# A nanobody against a helical face of phosphoribosyl-ATP pyrophosphohydrolase

A helical surface that mixes nonpolar side chains with carboxylates poses an awkward problem: covering the nonpolar groups pays, but stripping water from the neighbouring acids costs energy. The site considered here, on an alphaproteobacterial phosphoribosyl-ATP pyrophosphohydrolase, presented that mixture. Every structure and binding outcome below came from computation, not experiment.

Target sequence: MTRTLADLTALVATVSDMYEAETGVRRDDDWYALKMQEELGELIAEHLRLTGRGRRKNLSDSEIRDARSDEAADLLAFLLLYARRNGIDLDAALEQKWFSYLRPASESG

Starting nanobody (VHH): DVQLVESGGGLVQPGGSLRLSCAASGFTSDRTFLGWFRQAPGKEREFIGAINVRLDKTFYAVSEKGRFTISRDNSKNTLYLQMNSLRPEDTAVYYCAAMRFTPGHYDFYVYWGQGTLVTVSS

Backbone model:
Amino acid sequence: MTRTLADLTALVATVSDMYEAETGVRRDDDWYALKMQEELGELIAEHLRLTGRGRRKNLSDSEIRDARSDEAADLLAFLLLYARRNGIDLDAALEQKWFSYLRPASESG
Amino acid sequence: DVQLVESGGGLVQPGGSLRLSCAASGFTSDRTFLGWFRQAPGKEREFIGAINVRLDKTFYAVSEKGRFTISRDNSKNTLYLQMNSLRPEDTAVYYCAAMRFTPGHYDFYVYWGQGTLVTVSS
């Protein structure tokens, strides 16, 4: 079964709500933006490790790739939450900004 | 040790109702959710919803849209899943779970029950 962005956002939002219930974290507008920047930084750190531009510690390539996948998932999750918080319809935004180039000229006209 | 024992599964006709029970013990109340999942044949295990033990607050997967209700009897350490307006698509093995939140991570450590089969068929 194929999950839509809306389906993914709902699942991520449920996990975030459970997290907030346990931790009491204040999920204000700025928090979502700051979490995205944090998760992007962590993703880049794993990328640098894999390309020989970062400290590897005692990790195997496989362990670093798993960590990178985890950070990519975190970044996507916070982008979905940011979009939800701010009323951004990501499907519509992609359609207008990116997919317009794929439509025949008579439709986009 | 965490122990989870589901009961109440069986055969039910479309449109019917069924209440599942889970006897749950061996956990602390902090950072613990008790929840229900299901797994239909050939599909991945699917989250239905959960209740935070400390706060007594419920969370549902959006796809369940009000047909299923999770409740808990604190005096009996029993978790319930009330399922109404059942459809053939609800046929699955239903699992009780204890989910312990990992501090500093968006992760849950999950203990699973054995599962109880629900079949919705004419």

Numbering is sequential along each chain and follows no antibody scheme. Each mutant was built on the best design so far, the template, and compared with it.

At the start, binder F33, F59 and F108 surrounded target M18, while binder R31, F33, N52, R54 and F101 converged on target E22. Binder Y106 lay against target V15, Y19 and F78.

## CDR3 and the rings around target M18

Carrying H105S, the binder was unchanged in predicted binding relative to the template. Histidine at this CDR3 position only grazed target Y19, as did the smaller serine, suggesting that the imidazole contributed little. The swap was not kept.

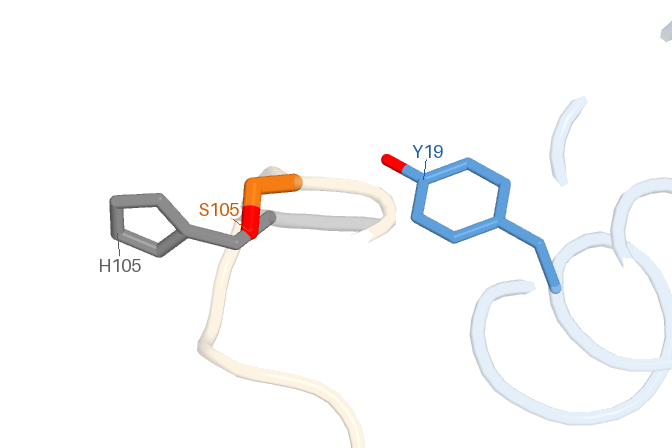
H105S near target Y19, with the old side chain gray, the new one orange and target residues blue. Throughout, dashed lines are the polar contacts of just the one model drawn; the discussion ignores those that don't recur across predictions.

M99E/Y106H on the binder sent predicted binding far down. In the template's CDR3, M99 had skimmed target M18, and Y106 had covered target V15, Y19 and F78. The mutant could not be placed reliably. A carboxylate near methionine or a smaller, more polar ring on that nonpolar patch could each have been costly.

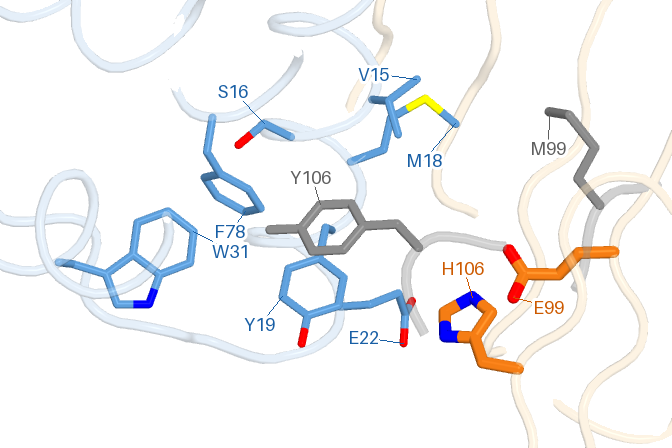
M99E/Y106H laid onto the earlier design's pose, with target residues including V15, M18, Y19 and F78.

From what the model said, F33L likely diminished binding. The CDR1 phenylalanine had rested on target M18 and E22, and no dependable pose emerged with leucine. Since leucine is also hydrophobic, the ring's size or flat face probably mattered.

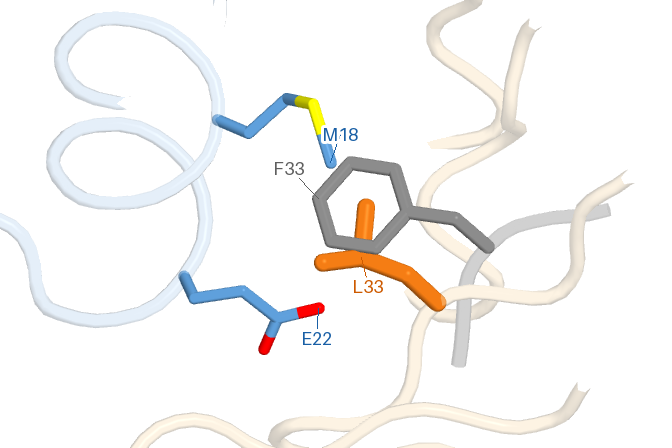
F33L beside target M18 and E22.

Variant L55N/F108L behaved as a compromised binder in the calculation. L55 in CDR2 had leaned on target A21, and F108 in CDR3 on target M18; the mutant's placement was uncertain. Both swaps reduced nonpolar surface, so neither could be singled out.

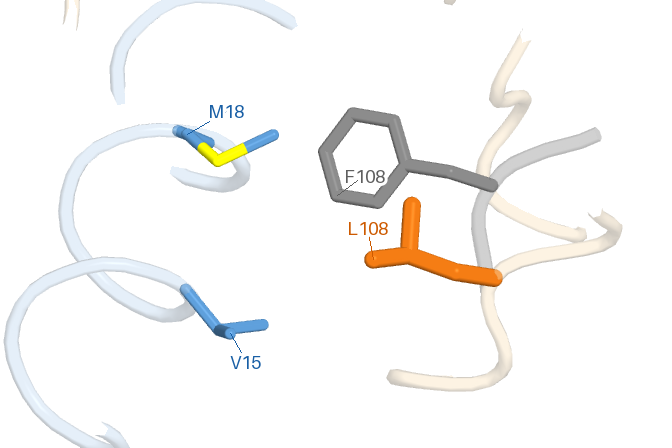
F108L beside target V15 and M18.

## The loops over target Y19, A21 and E22

The predicted consequence of N52Y was greatly strengthened binding. The CDR2 asparagine had hydrogen-bonded to target E22, whereas tyrosine lay across both A21 and E22.

Its neighbours adjusted too. Binder R54 lost its salt bridge to target E22 and binder R31 gained one, while trading a hydrogen bond from its own backbone for one to the backbone of E22. Binder F101 also reached target V15. The gain plausibly came from broader packing together with this rearranged polar network. This mutant became the template.

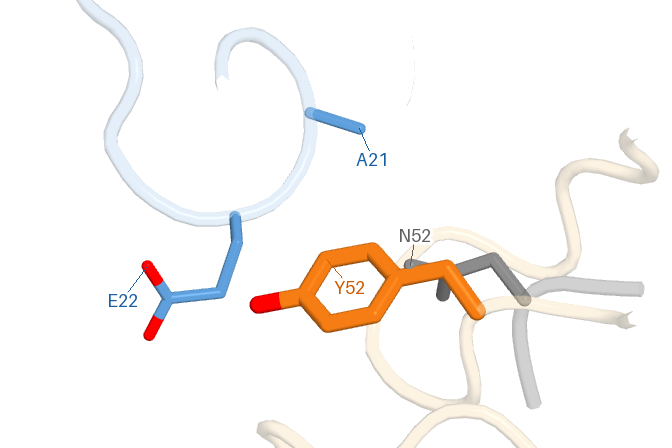
N52Y beside target A21 and E22.

With H105V, the binder was severely impaired in modelled binding relative to the new template. Valine, like histidine, hardly met target Y19, but the adjacent binder Y106 lost the hydrogen bond it made to target K35 in the template and picked up contact with target W31. A β-branched residue may have shifted the loop in a way that serine, on the earlier template, had not.

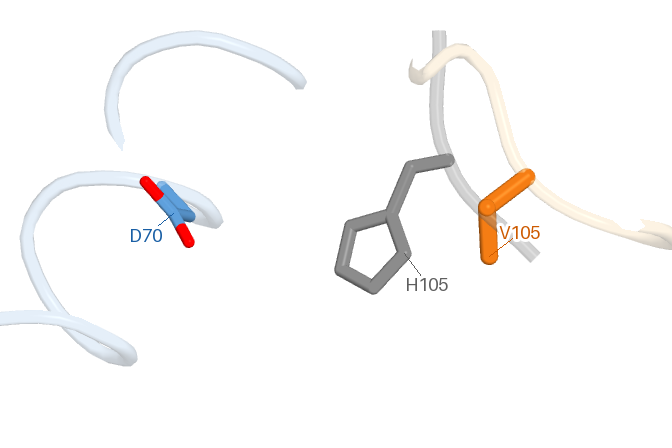
H105V with target D70.

Y52W/F101L took computed binding far below the template's. Tryptophan still covered target A21 and E22. In CDR3, however, F101 had spanned target V15, M18, Y19 and E22, and leucine retained only Y19 and E22. Binder L55 and F59 also came away from target A21. Lost CDR3 coverage, crowding by the indole, or both could have been responsible.

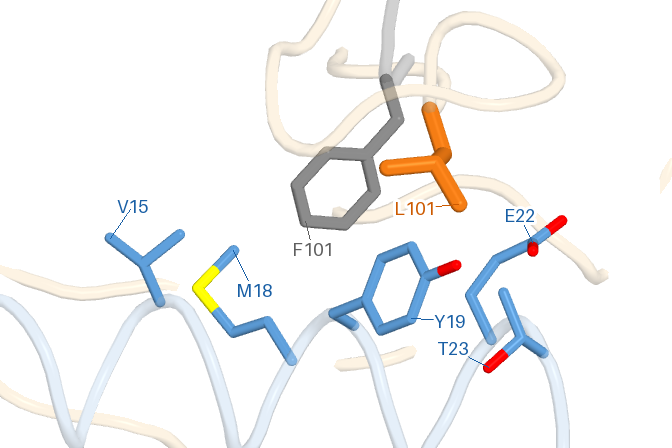
F101L with target V15, M18, Y19, E22 and T23.

## The CDR2 edge at target A21

According to the model, L55Y likely had little effect on binding. Leucine had sat against target A21, while tyrosine merely brushed it, so the larger ring apparently added no useful surface. The template stayed as it was.

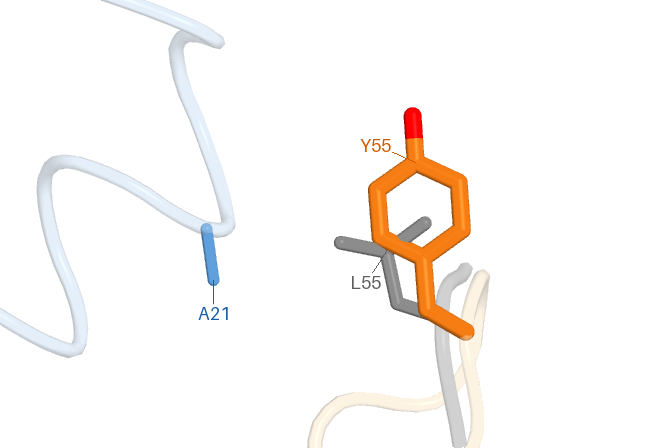
L55Y beside target A21.

Variant L55I behaved as a binder roughly equivalent to the template in the prediction. Isoleucine gave up the contact with target A21 and found no lasting replacement, implying that this contact was worth little. Leucine was retained.

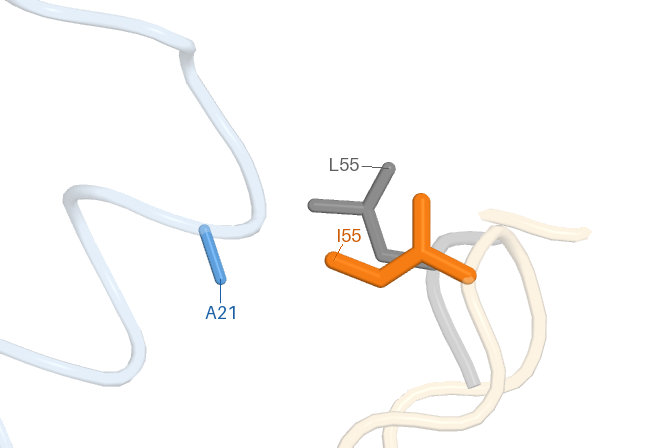
L55I beside target A21.

## The cluster on target M18 and E22

The computed consequence of Y52I/F108Y was greatly weakened binding. Isoleucine kept target A21 but let go of E22, and Y108 no longer held target M18 as phenylalanine had. Binder R31 lost its salt bridge and reverted to its earlier hydrogen bond with target E22, and framework V62 left target A10.

A new salt bridge from binder E44 to target R3 and a hydrogen bond from binder R54 to the target E22 backbone did not compensate. Such scattered changes suggested that the whole nanobody had shifted, though not which swap had moved it.

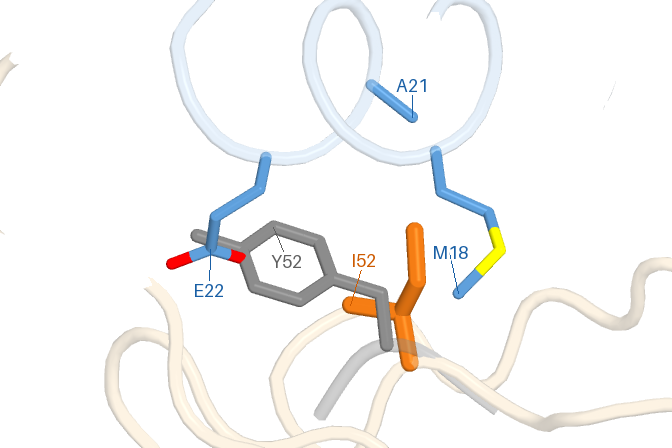
Y52I with target M18, A21 and E22.

Carrying Y52H/F101H, the binder was heavily impaired in predicted binding. H52 touched and hydrogen-bonded to target E22 but lost A21; H101 kept target Y19 and E22 but lost V15 and M18. Binder R31 also lost its bond to the E22 backbone. Binder F47, M99 and Y106 gained contacts with target T14, M18 and W31, respectively, which seemingly could not replace the coverage of the larger, less polar rings.

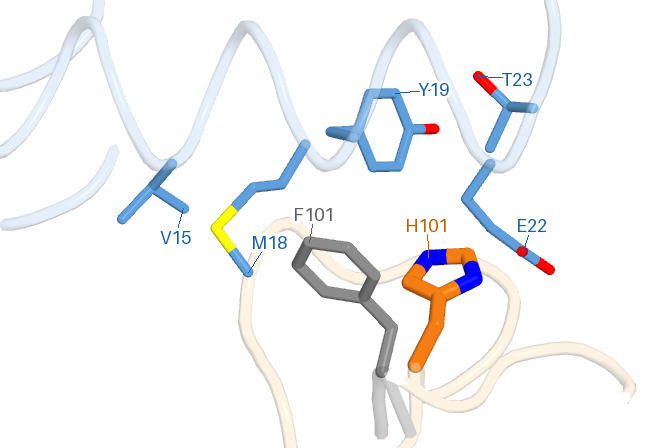
F101H with target V15, M18, Y19, E22 and T23.

With R31Y/F59Y on the binder, modelled binding fell steeply. R31 in CDR1 had paired with target E22, and F59 in CDR2 had lain over target D17, M18 and A21. No trustworthy pose was obtained. The mutant necessarily lacked the R31 charge, and a new hydroxyl near D17 might also have fitted poorly.

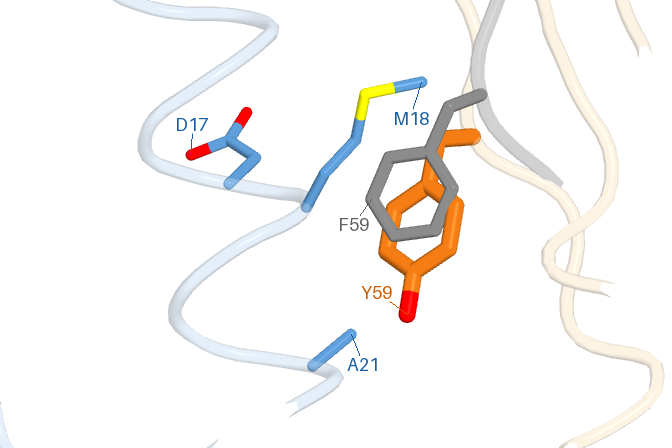
F59Y with target D17, M18 and A21.

The model indicated that R31Y/F59W likely diminished binding by a wide margin. Tryptophan kept the phenylalanine's contacts and added target T14, but Y31 found no stable partner in place of target E22. Binder F101 gained a backbone hydrogen bond to E22, while binder L55 left target A21 and binder Y106 lost its bond to target K35. The missing arginine was a plausible cause, although tryptophan's bulk could not be excluded.

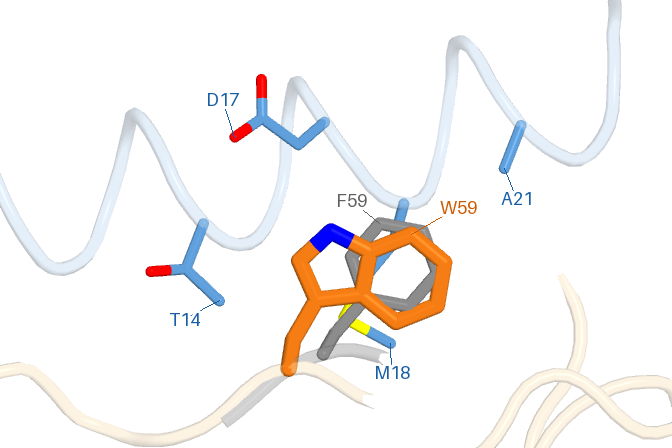
F59W with target T14, D17, M18 and A21.

Variant F33L/Y52W behaved as a badly compromised binder in the calculation. It altered the rings that had jointly covered target M18, A21 and E22, and its own contacts could not be read with confidence. F33L alone had already hurt the starting design, so the tryptophan's share remained unclear.

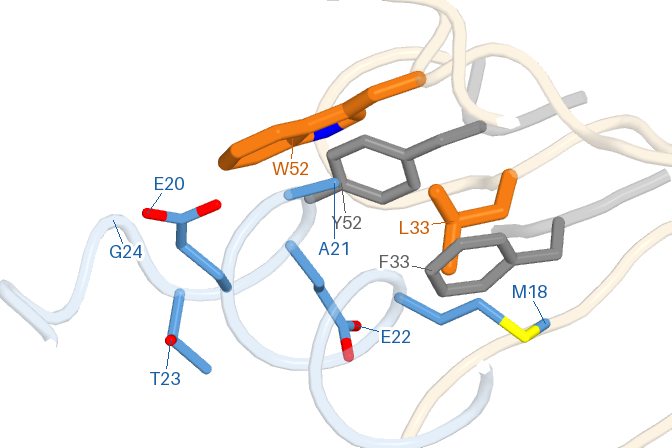
F33L/Y52W with target residues including M18, A21 and E22.

The predicted consequence of Y52R was much weaker binding. Arginine lay against target A21 and E22 just as tyrosine had, so the contacts did not explain the drop. It formed no salt bridge with E22, and a flexible, charged chain may simply have been a poor substitute for a rigid ring.

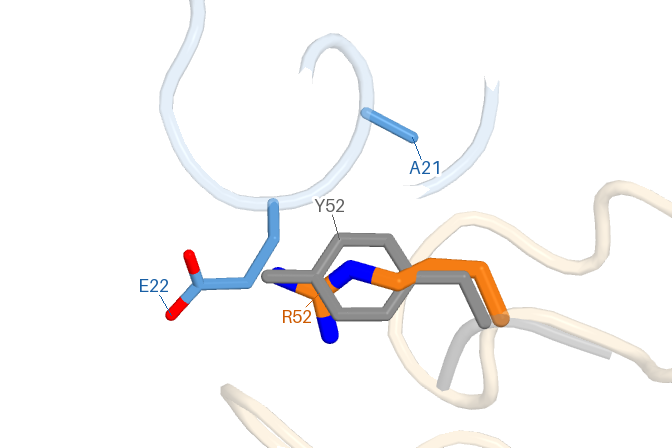
Y52R beside target A21 and E22.

Bearing R31L/M99L, the binder was greatly impaired in computed binding. Neither leucine engaged the target steadily. M99 had made only glancing contact with target M18, whereas R31 had supplied a salt bridge and a hydrogen bond to target E22. That made the arginine the likelier loss, although it was never swapped alone.

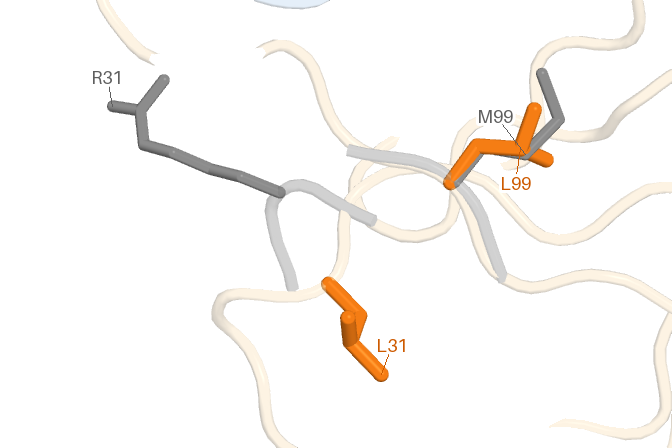
R31L/M99L, with the old binder laid onto the new pose.

## The CDR3 positions flanking Y106

H105S/D107S on the binder moved predicted binding up from the template. Position 105 still only grazed target Y19, and position 107 had no persistent target contact before or after, so direct contacts offered no explanation. Small polar residues may have eased the loop around Y106, or removing a negative charge may have helped near an acidic surface.

H105S alone had been neutral, but on a different template, and D107S was never tried alone. The gain therefore belonged to the pair, and both swaps were kept.

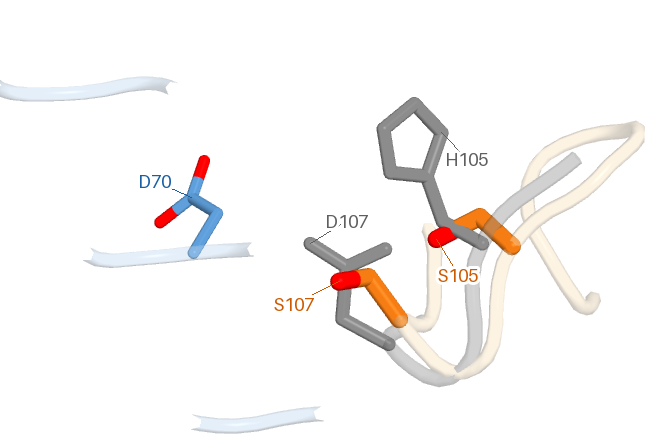
H105S/D107S with target D70.

## The interface as a whole

The best design was N52Y/H105S/D107S. Its predicted binding was far better than the start's, and its interface was modelled with moderate confidence.

Final sequence: DVQLVESGGGLVQPGGSLRLSCAASGFTSDRTFLGWFRQAPGKEREFIGAIYVRLDKTFYAVSEKGRFTISRDNSKNTLYLQMNSLRPEDTAVYYCAAMRFTPGSYSFYVYWGQGTLVTVSS

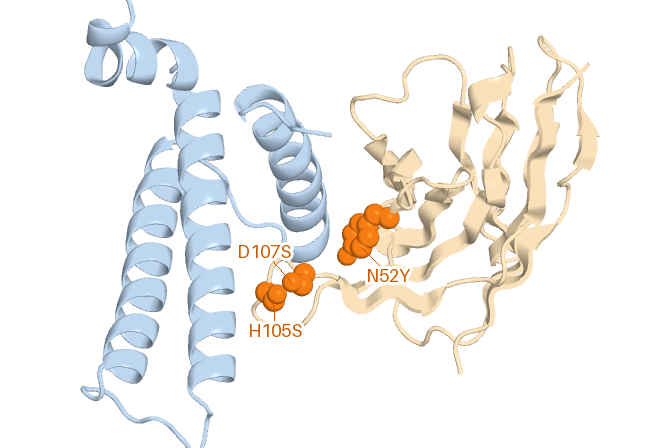
The final complex, with the target pale blue, the binder pale orange and side chains that differ from the start as orange spheres.

The predictions favored an aromatic cover over the target helix: binder F33, F59, F101 and F108 around target M18, Y52 across target A21 and E22, and Y106 against target Y19 and F78 with a hydrogen bond to K35. Single swaps supported phenylalanine at 33 and tyrosine at 52 directly. The case for the other rings, and for binder R31 as the charged partner of target E22, rested on contacts and paired swaps.

At the binder's edges, position 55 accepted leucine, isoleucine or tyrosine, and serines at 105 and 107 were favored together. The predictions argued against arginine at 52, valine at 105, and combinations that removed R31 or shrank the central rings, and no mutant containing a new tryptophan helped. Overall, they favored closely fitted phenylalanine and tyrosine rings on the helix, with an arginine placed to satisfy the glutamate that those rings partly covered.